Biochemist: The target is the Gnk2-homologous domain of Arabidopsis thaliana cysteine-rich receptor-like protein kinase 42: TVSGLFCGGRSKSSADPNYIPTFVEDMHSLSLKLTTRRFATESLNSTTSIYALIQCHDDLSPSDCQLCYAIARTRIPRCLPSSSARIFLDGCFLRYETYEF

The starting minibinder is: DYLRFLDGKVREVERFIRRIRRRRRRNASLGGRAARRFSRREIREIQEKTLEFDKEVGKKLKEHLEYLKSKKGKKNNQ

Modelled complex:
């Protein structure tokens, strides 16, 4: 069950579609990193950077972490084209921004 | 149009997730190497499904934003 989804305010560049390919790449990269860890960040350098973070609770198995992330990443696009979002689930937390945090 | 598309894709992923959860309950007694092998296979399935989702949503949103940008820059966009 989703505990909370929060969309950030838009920047002047939030309507620019250039960040969308980077967002997709970041989401895929985080999925790959989660096969070996419970916390991952990603920031791909392109014309538009997206900084993303996923944190699974320590007691989740790798499969449970992947499942929680799948739920989170499936729901967080509702905030697009917003350049900022956070989603809190019972087992994990996913956040993206267009600035380093 | 974009939100309707997104809702449909979200429903697809939710059905997939329910199938995963049901299969897990069936396999709860697995142990040792069987459990490890099942976990790795399940992880790959989840990654593949979510990659498909990400690609489709990203493509659709890009198309939507480019349409709006083109419409704004040109009158009678036909």
């Amino acid at each position: 069950t989703v505990s909370g989804l929060f969309c950030g305010g838009r920047s002047k560049s939030s309507a620019d579609p250039n960040y969308i390919p980077t967002f997709v790449e970041d989401m895929h990269s985080l999925s790959l990193k989660l096969t070996t860890r419970r916390f991952a960040t990603e920031s791909l350098n392109s014309t538009t950077s997206i900084y993303a973070l996923i944190q699974c609770h320590d007691d989740l198995s790798p499969s449970d972490c992947q499942l929680c992330y799948a739920i989170a990443r499936t729901r967080i696009p509702r905030c697009l084209p917003s350049s900022s979002a956070r989603i809190f689930l019972d087992g994990c937390f996913l956040r993206y921004e267009t600035y380093e945090f | 149009d974009y939100l309707r598309f997104l809702d449909g894709k979200v429903r697809e992923v939710e059905r997939f997730i329910r199938r995963i959860r049901r299969r897990r309950r069936r396999n709860a007694s697995l142990g040792g190497r069987a459990a490890r092998r099942f976990s790795r296979r399940e992880i790959r399935e989840i990654q593949e499904k979510t990659l498909e989702f990400d690609k489709e949503v990203g493509k659709k949103l890009k198309e939507h934003l480019e349409y709006l940008k083109s419409k704004k820059g040109k009158k009678n966009n036909q």

Structural biologist: All structures and binding effects here are computed, and would need confirming by experiment.

Biochemist: I'm tempted to drop the binder design Arg24Glu + Gln47Phe + Leu51Pro. Would I miss a better binder?

Structural biologist: No, drop it; predicted binding declines. Position 24 is in the binder's first helix, 47 and 51 in its second. Proline may disrupt that second helix, but neither this design nor its parent can be placed reliably on the target.

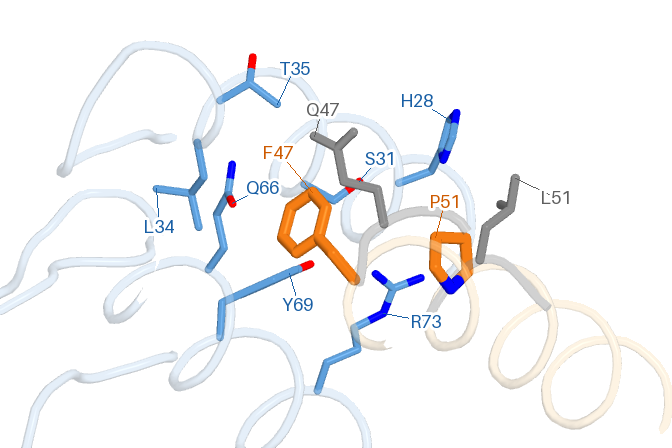
Gln47Phe and Leu51Pro, with old side chains gray, new ones orange, and target residues including His28, Ser31 and Thr35 blue. Here and below, any dashes link polar atoms that lie close in one sampled model; only those that persist from model to model count as bonds in the text.

Biochemist: Gain, loss or no change from Leu65Pro?

Structural biologist: A predicted loss. The binding arrangement remains uncertain, though proline lacks the backbone amide hydrogen that helices use and could destabilize the second helix.

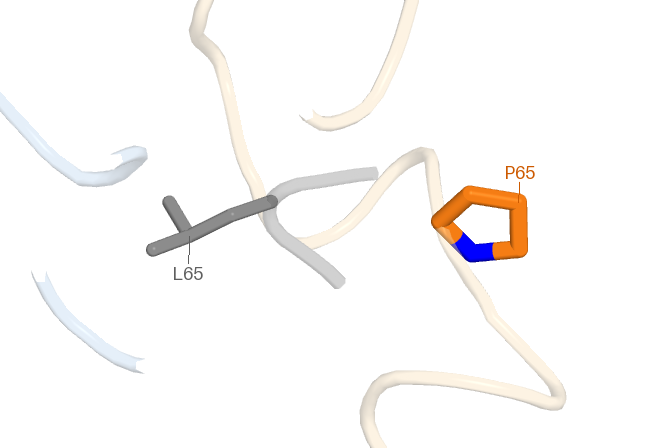
Leu65Pro, with the parent overlaid and no target residue near enough to draw.

Biochemist: Would Tyr2Phe be considered affinity-maturing?

Structural biologist: No, it erodes predicted affinity. It removes a hydroxyl at the start of the first helix, but without a dependable complex I can't say why that matters.

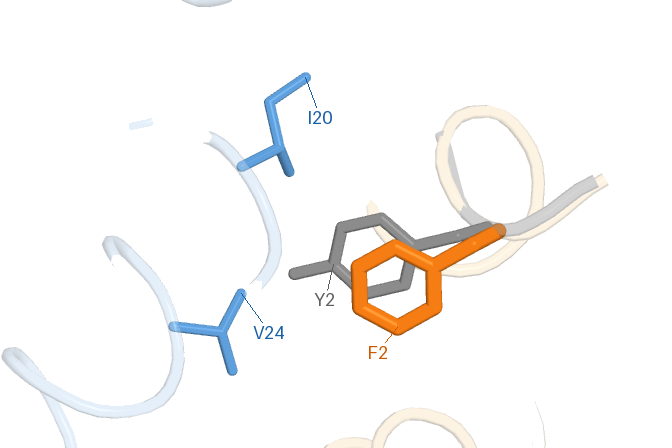
Tyr2Phe, with the parent overlaid, beside target Ile20 and Val24.

Biochemist: What happens when the binder carries Val13Ala + Ile17Leu + Asp54Glu?

Structural biologist: Binding is expected to deteriorate. These substitutions trim or reshape hydrophobic side chains in the first helix and lengthen an acid in the second. No trustworthy contacts explain the decline.

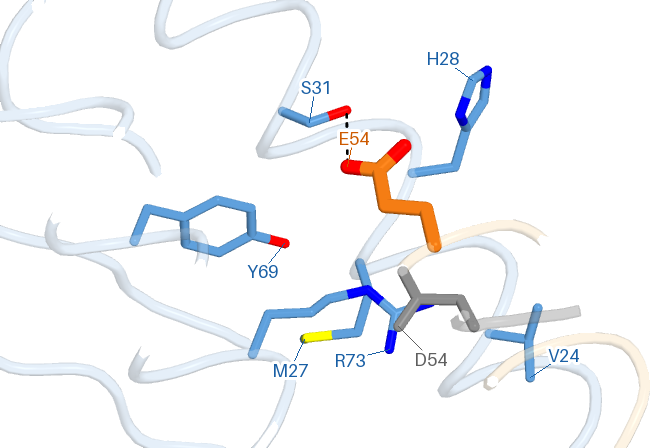
Asp54Glu with target residues including Val24, His28 and Arg73.

Biochemist: Would dropping Leu51Lys + Asp54Asn + Leu61Phe mean missing a better binder?

Structural biologist: No, modelled binding declines. The second helix gains a positive charge, loses a negative one and acquires an aromatic ring. Its placement is unresolved, so the cause is too.

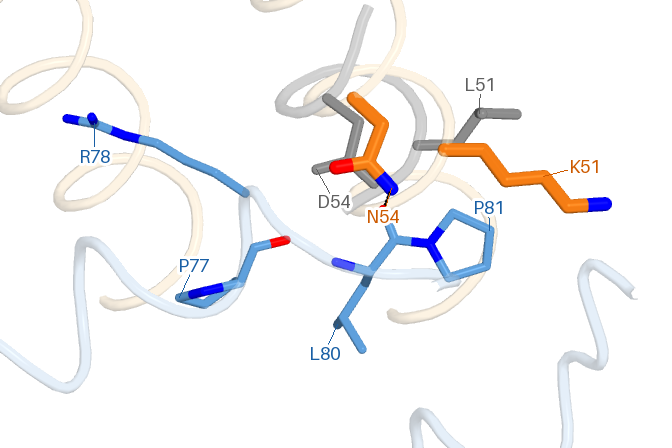
Asp54Asn and Leu51Lys, with the parent overlaid, beside target Pro77, Arg78, Leu80 and Pro81.

Biochemist: Gain, loss or no change from Arg24Lys?

Structural biologist: A computed loss. This first-helix position stays positive while giving up arginine's broad guanidinium group, but there is no reliable interface to interpret.

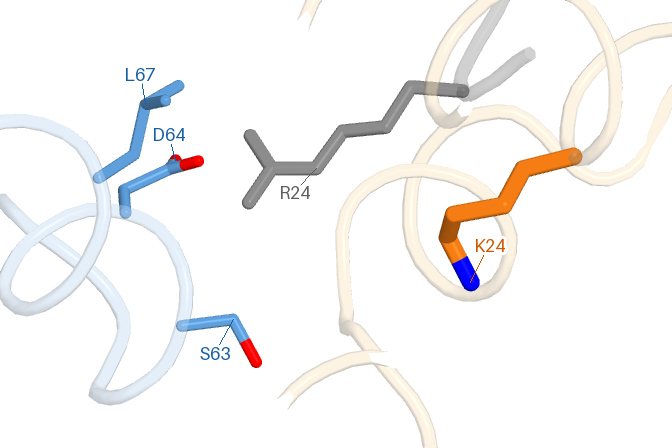
Arg24Lys with target Ser63, Asp64 and Leu67.

Biochemist: Does Gly58Arg mature affinity?

Structural biologist: No, predicted affinity falls, and the starting sequence remains the parent. Arginine usually suits a helix better than glycine, so this second-helix result has no obvious explanation, and neither version docks convincingly.

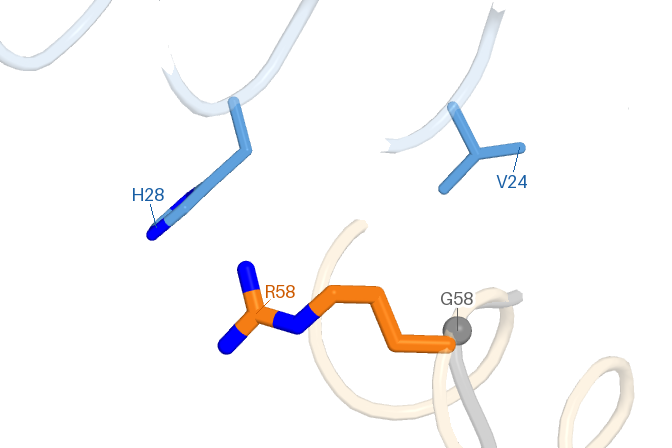
Gly58Arg, with the parent overlaid, beside target Val24 and His28.

Biochemist: What happens to binding with Ser39Glu?

Structural biologist: It is predicted to improve greatly, and this becomes the parent. The binder now has a well-defined position on the target. Its Glu39, in the second helix, rests against target Pro62 and Ser63 and hydrogen-bonds to the Ser63 backbone. Those residues begin a target helix, where exposed backbone amides welcome a carboxylate. I infer that glutamate supplies the reach and charge to anchor there.

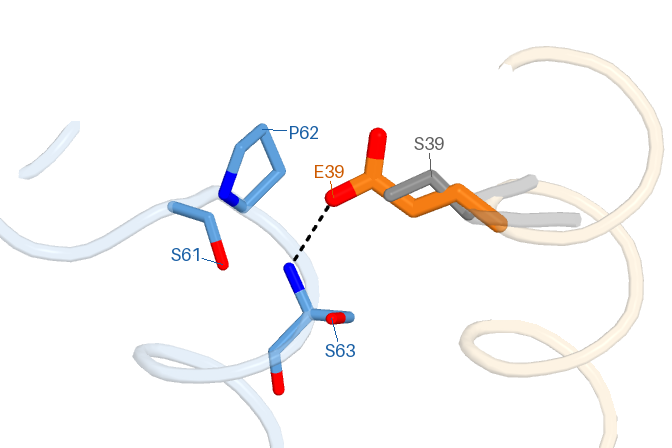
Ser39Glu with target Ser61, Pro62 and Ser63.

Biochemist: Would I miss an improvement by dropping Tyr2Ile + Leu3Thr + Leu6Trp?

Structural biologist: No, predicted binding declines. In the binder's first helix, Ile2 loses tyrosine's hydrogen bond to the target Pro77 backbone, while position 3 still only grazes target Arg78. Trp6 lies against target Pro77 and Arg78, as leucine does. Binder Glu39 also loses contact with target Pro62. Either loss could contribute.

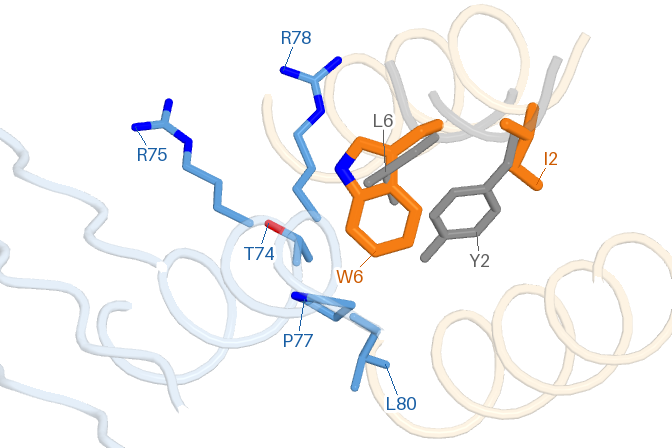
Leu6Trp and Tyr2Ile with target residues including Pro77 and Arg78.

Biochemist: Gain, loss or no change from Leu6Tyr?

Structural biologist: A large predicted gain, which is carried forward. Leucine only packs against target Pro77 and Arg78. Tyrosine keeps the Arg78 contact and hydrogen-bonds to the backbone of target Thr74 and Arg75. Binder Lys62 and Glu66 also settle against target Pro17. A ring tipped with a hydroxyl seems to suit this site, since the bulkier tryptophan makes no such bonds.

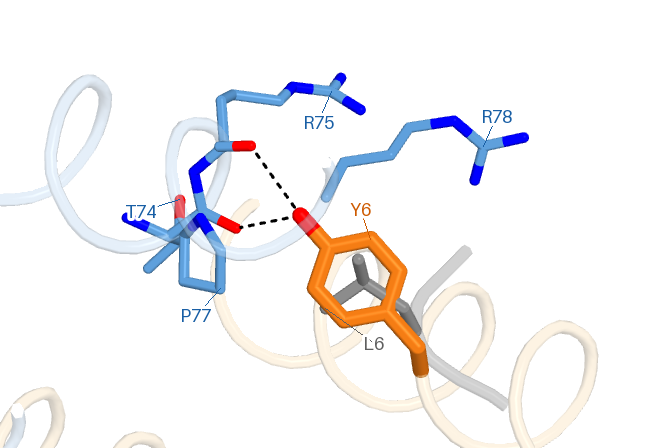
Leu6Tyr with target Thr74, Arg75, Pro77 and Arg78.

Biochemist: Would Ile20Leu + Lys62Arg + Glu66Thr count as affinity-maturing?

Structural biologist: No, computed affinity stays about flat, so the parent stands. In the binder's first helix, Leu20 preserves packing against target Leu67. In the second, Arg62 keeps target Pro17, reaches Pro21 and hydrogen-bonds to Asn18, while binder Thr66 only brushes that Pro17. The gains and losses may cancel, or simply matter little.

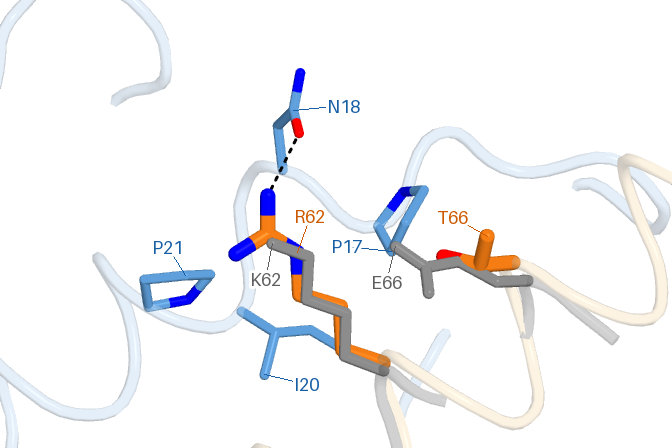
Lys62Arg and Glu66Thr with target Pro17, Asn18, Ile20 and Pro21.

Biochemist: What happens with Glu42Asp + Ile43Leu + Gln47Arg?

Structural biologist: Modelled binding deteriorates sharply. In the binder's second helix, the shorter Asp42 loses the hydrogen bond to target Ser63, and Arg47 loses those to target Thr35 and the Ser31 backbone. Binder Leu43 still meets target Pro62, Ser63 and Gln66. Elsewhere, binder Glu39 leaves target Pro62, and binder Lys62 and Glu66 leave target Pro17. The lost contacts are plausible causes, but no substitution can be singled out.

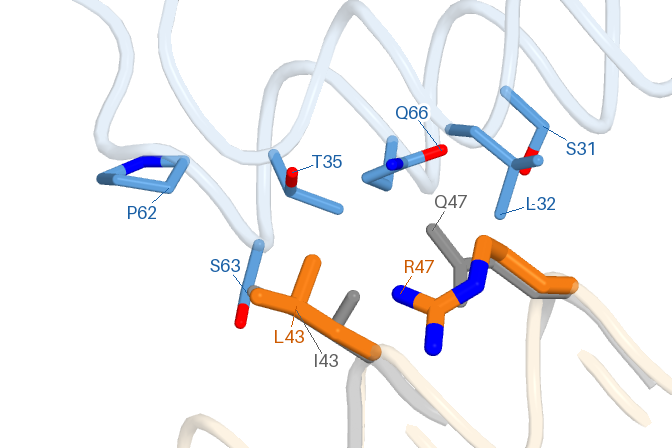
Ile43Leu and Gln47Arg with target residues including Ser31, Thr35, Pro62 and Gln66.

Biochemist: I'm tempted to drop Ile17Met + Ile43Leu + Lys62Tyr. Would that cost me a better binder?

Structural biologist: No, predicted binding falls steeply. In the parent, Ile17 touches target Leu67 and Ile71, Ile43 sits by target Pro62, Ser63 and Gln66, and Lys62 meets target Pro17. The new design has no reliable placement at all. Ile43Leu is shared with the previous design, which makes it a suspect without isolating it.

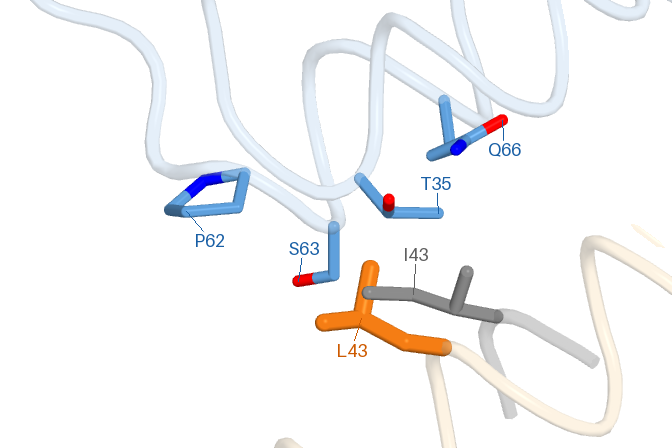
Ile43Leu with target Thr35, Pro62, Ser63 and Gln66.

Biochemist: Gain, loss or no change from Ile43Ser?

Structural biologist: A large predicted loss. Serine hydrogen-bonds to target Gln66 but gives up isoleucine's packing against that residue, Pro62 and Ser63. Nearby, binder Glu39 and Glu42 lose their hydrogen bonds to target Ser63. Isoleucine's branched hydrophobic bulk probably seats this whole patch, and a new polar bond cannot replace it.

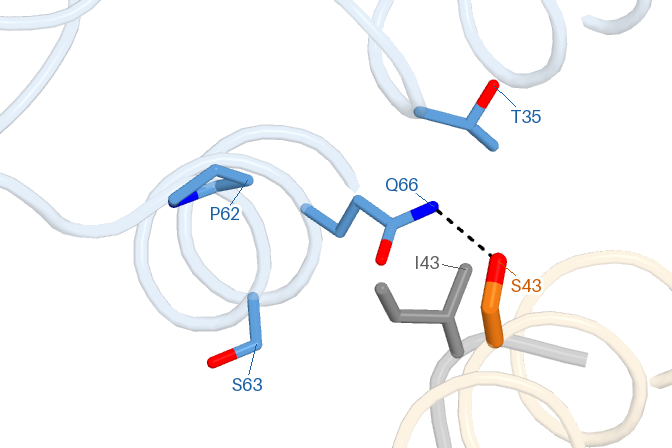
Ile43Ser with target Thr35, Pro62, Ser63 and Gln66.

Biochemist: Is Leu3Glu + Arg24Lys + Leu51His affinity-maturing?

Structural biologist: Yes, predicted affinity improves, and all three substitutions enter the parent. Binder Lys24 keeps arginine's hydrogen bond to target Ser63 and salt bridge to Asp64, and adds packing against target Leu67. Binder position 3 still skims target Arg78, and position 51 still rests on target His28. Binder Glu39 gains a hydrogen bond to target Ser63 as Glu42 loses its own. Lysine's packing may help, but Arg24Lys alone is unfavorable in the starting sequence, so the credit belongs to the combination.

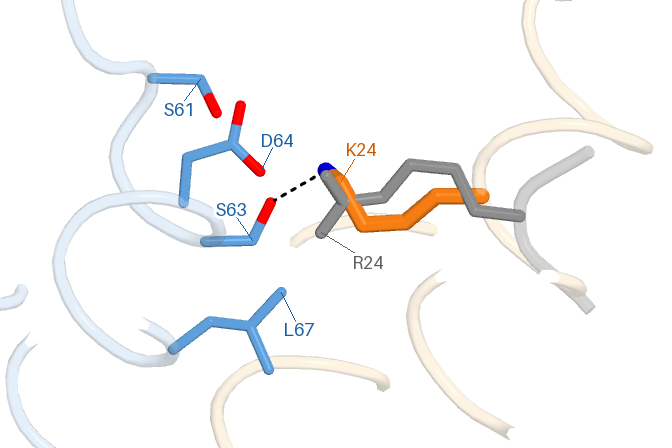
Arg24Lys with target Ser61, Ser63, Asp64 and Leu67.

Biochemist: What happens when the binder carries Phe53Tyr?

Structural biologist: Binding is expected to stay level, and the parent is retained. This second-helix ring loses steady contact with target Thr74, while binder Val10 picks up packing there, perhaps compensating.

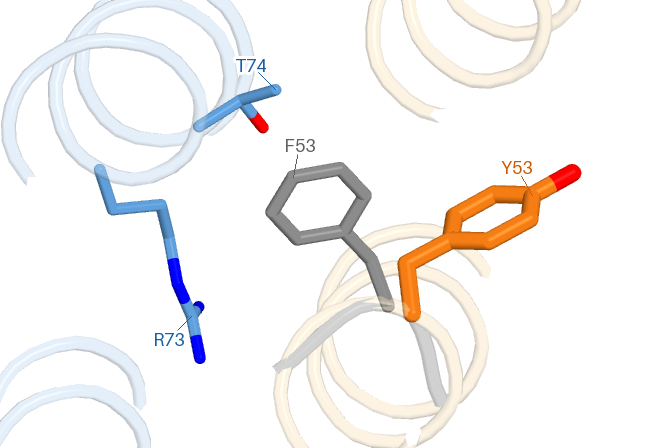
Phe53Tyr with target Arg73 and Thr74.

Biochemist: Would leaving out Asp7Leu + Gln47Met + Glu66Val mean missing a better binder?

Structural biologist: No, it is predicted to bind about the same, so it can go. Binder Leu7, in the first helix, forfeits the salt bridge to target Arg78. Met47 trades a hydrogen bond to the target Ser31 backbone for packing against Ser31 and Leu32, and binder Val66 still meets target Pro17. New packing may offset the lost polar contacts.

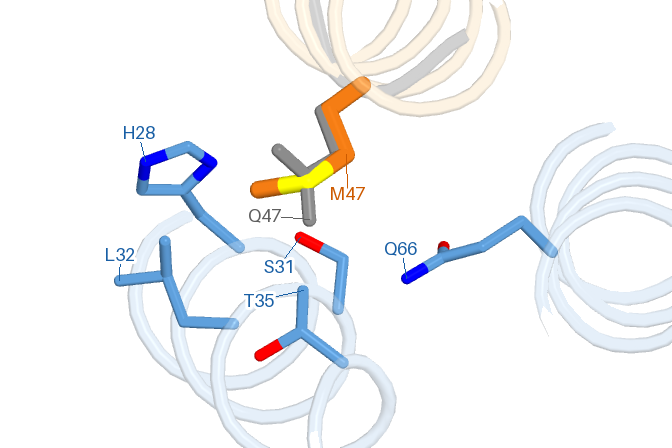
Gln47Met with target residues including Ser31, Leu32 and Thr35.

Biochemist: Gain, loss or no change from Thr50Trp?

Structural biologist: Essentially no predicted change, so threonine stays. Both side chains pack from the second helix against target Ala70 and Arg73. Tryptophan replaces a hydrogen bond to Arg73 with bonds to target Thr74 and the Ala70 backbone. Other contacts form too, but binder Tyr6 loses its bond to the target Arg75 backbone, which may cancel the benefit.

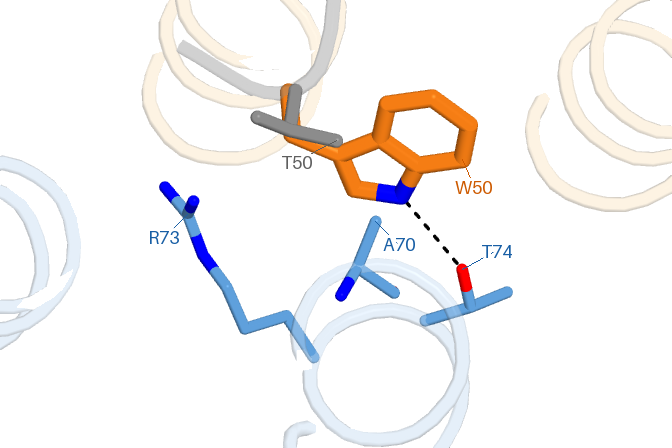
Thr50Trp with target Ala70, Arg73 and Thr74.

Biochemist: Would Lys62Ala be considered affinity-maturing?

Structural biologist: No, modelled affinity stays about flat, and the parent is unchanged. Alanine gives up lysine's packing against target Pro17, suggesting that this contact is dispensable.

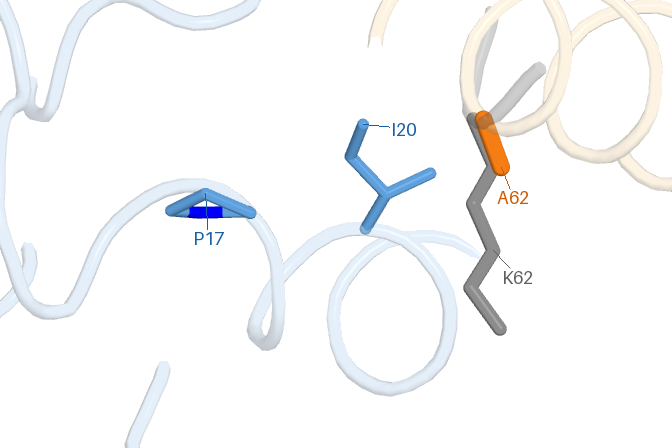
Lys62Ala with target Pro17 and Ile20.

Biochemist: Which design is best overall?

Structural biologist: The one carrying Leu3Glu + Leu6Tyr + Arg24Lys + Ser39Glu + Leu51His. It has a confidently modelled interface and is predicted to bind far better than the start: DYERFYDGKVREVERFIRRIRRRKRRNASLGGRAARRFERREIREIQEKTHEFDKEVGKKLKEHLEYLKSKKGKKNNQ

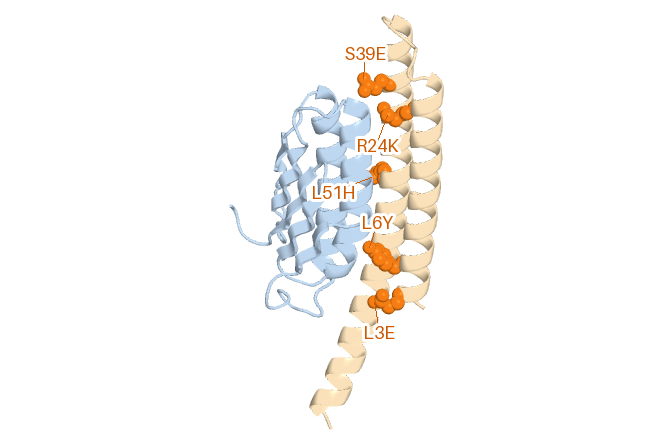
The final complex, with the target pale blue, the binder pale orange and substituted side chains as orange spheres.

Biochemist: What does this target want from a binder?

Structural biologist: The predictions most clearly favor glutamate at binder position 39 to meet the start of the target helix at Ser63, tyrosine at 6 to bond with the target backbone at Thr74 and Arg75, and isoleucine at 43 to pack against target Pro62, Ser63 and Gln66. Each is supported by a single substitution.

Around them, the model places hydrophobic binder residues 13, 17, 20, 46 and 53 along target Leu67, Ile71 and Thr74, and binder Leu61 and Leu65 against target Ile20. Binder Asp7, Glu14 and Asp54 pair with target Arg78, Arg75 and Arg73, respectively, and binder Lys24 with target Asp64. Their individual importance is less certain.

The predictions tolerate alanine at binder position 62, tryptophan at 50 and tyrosine at 53. They disfavor serine at 43, and cast doubt on leucine there and on proline within the second helix. Extra hydrogen bonds are not expected to help reliably when they come at the cost of existing anchors.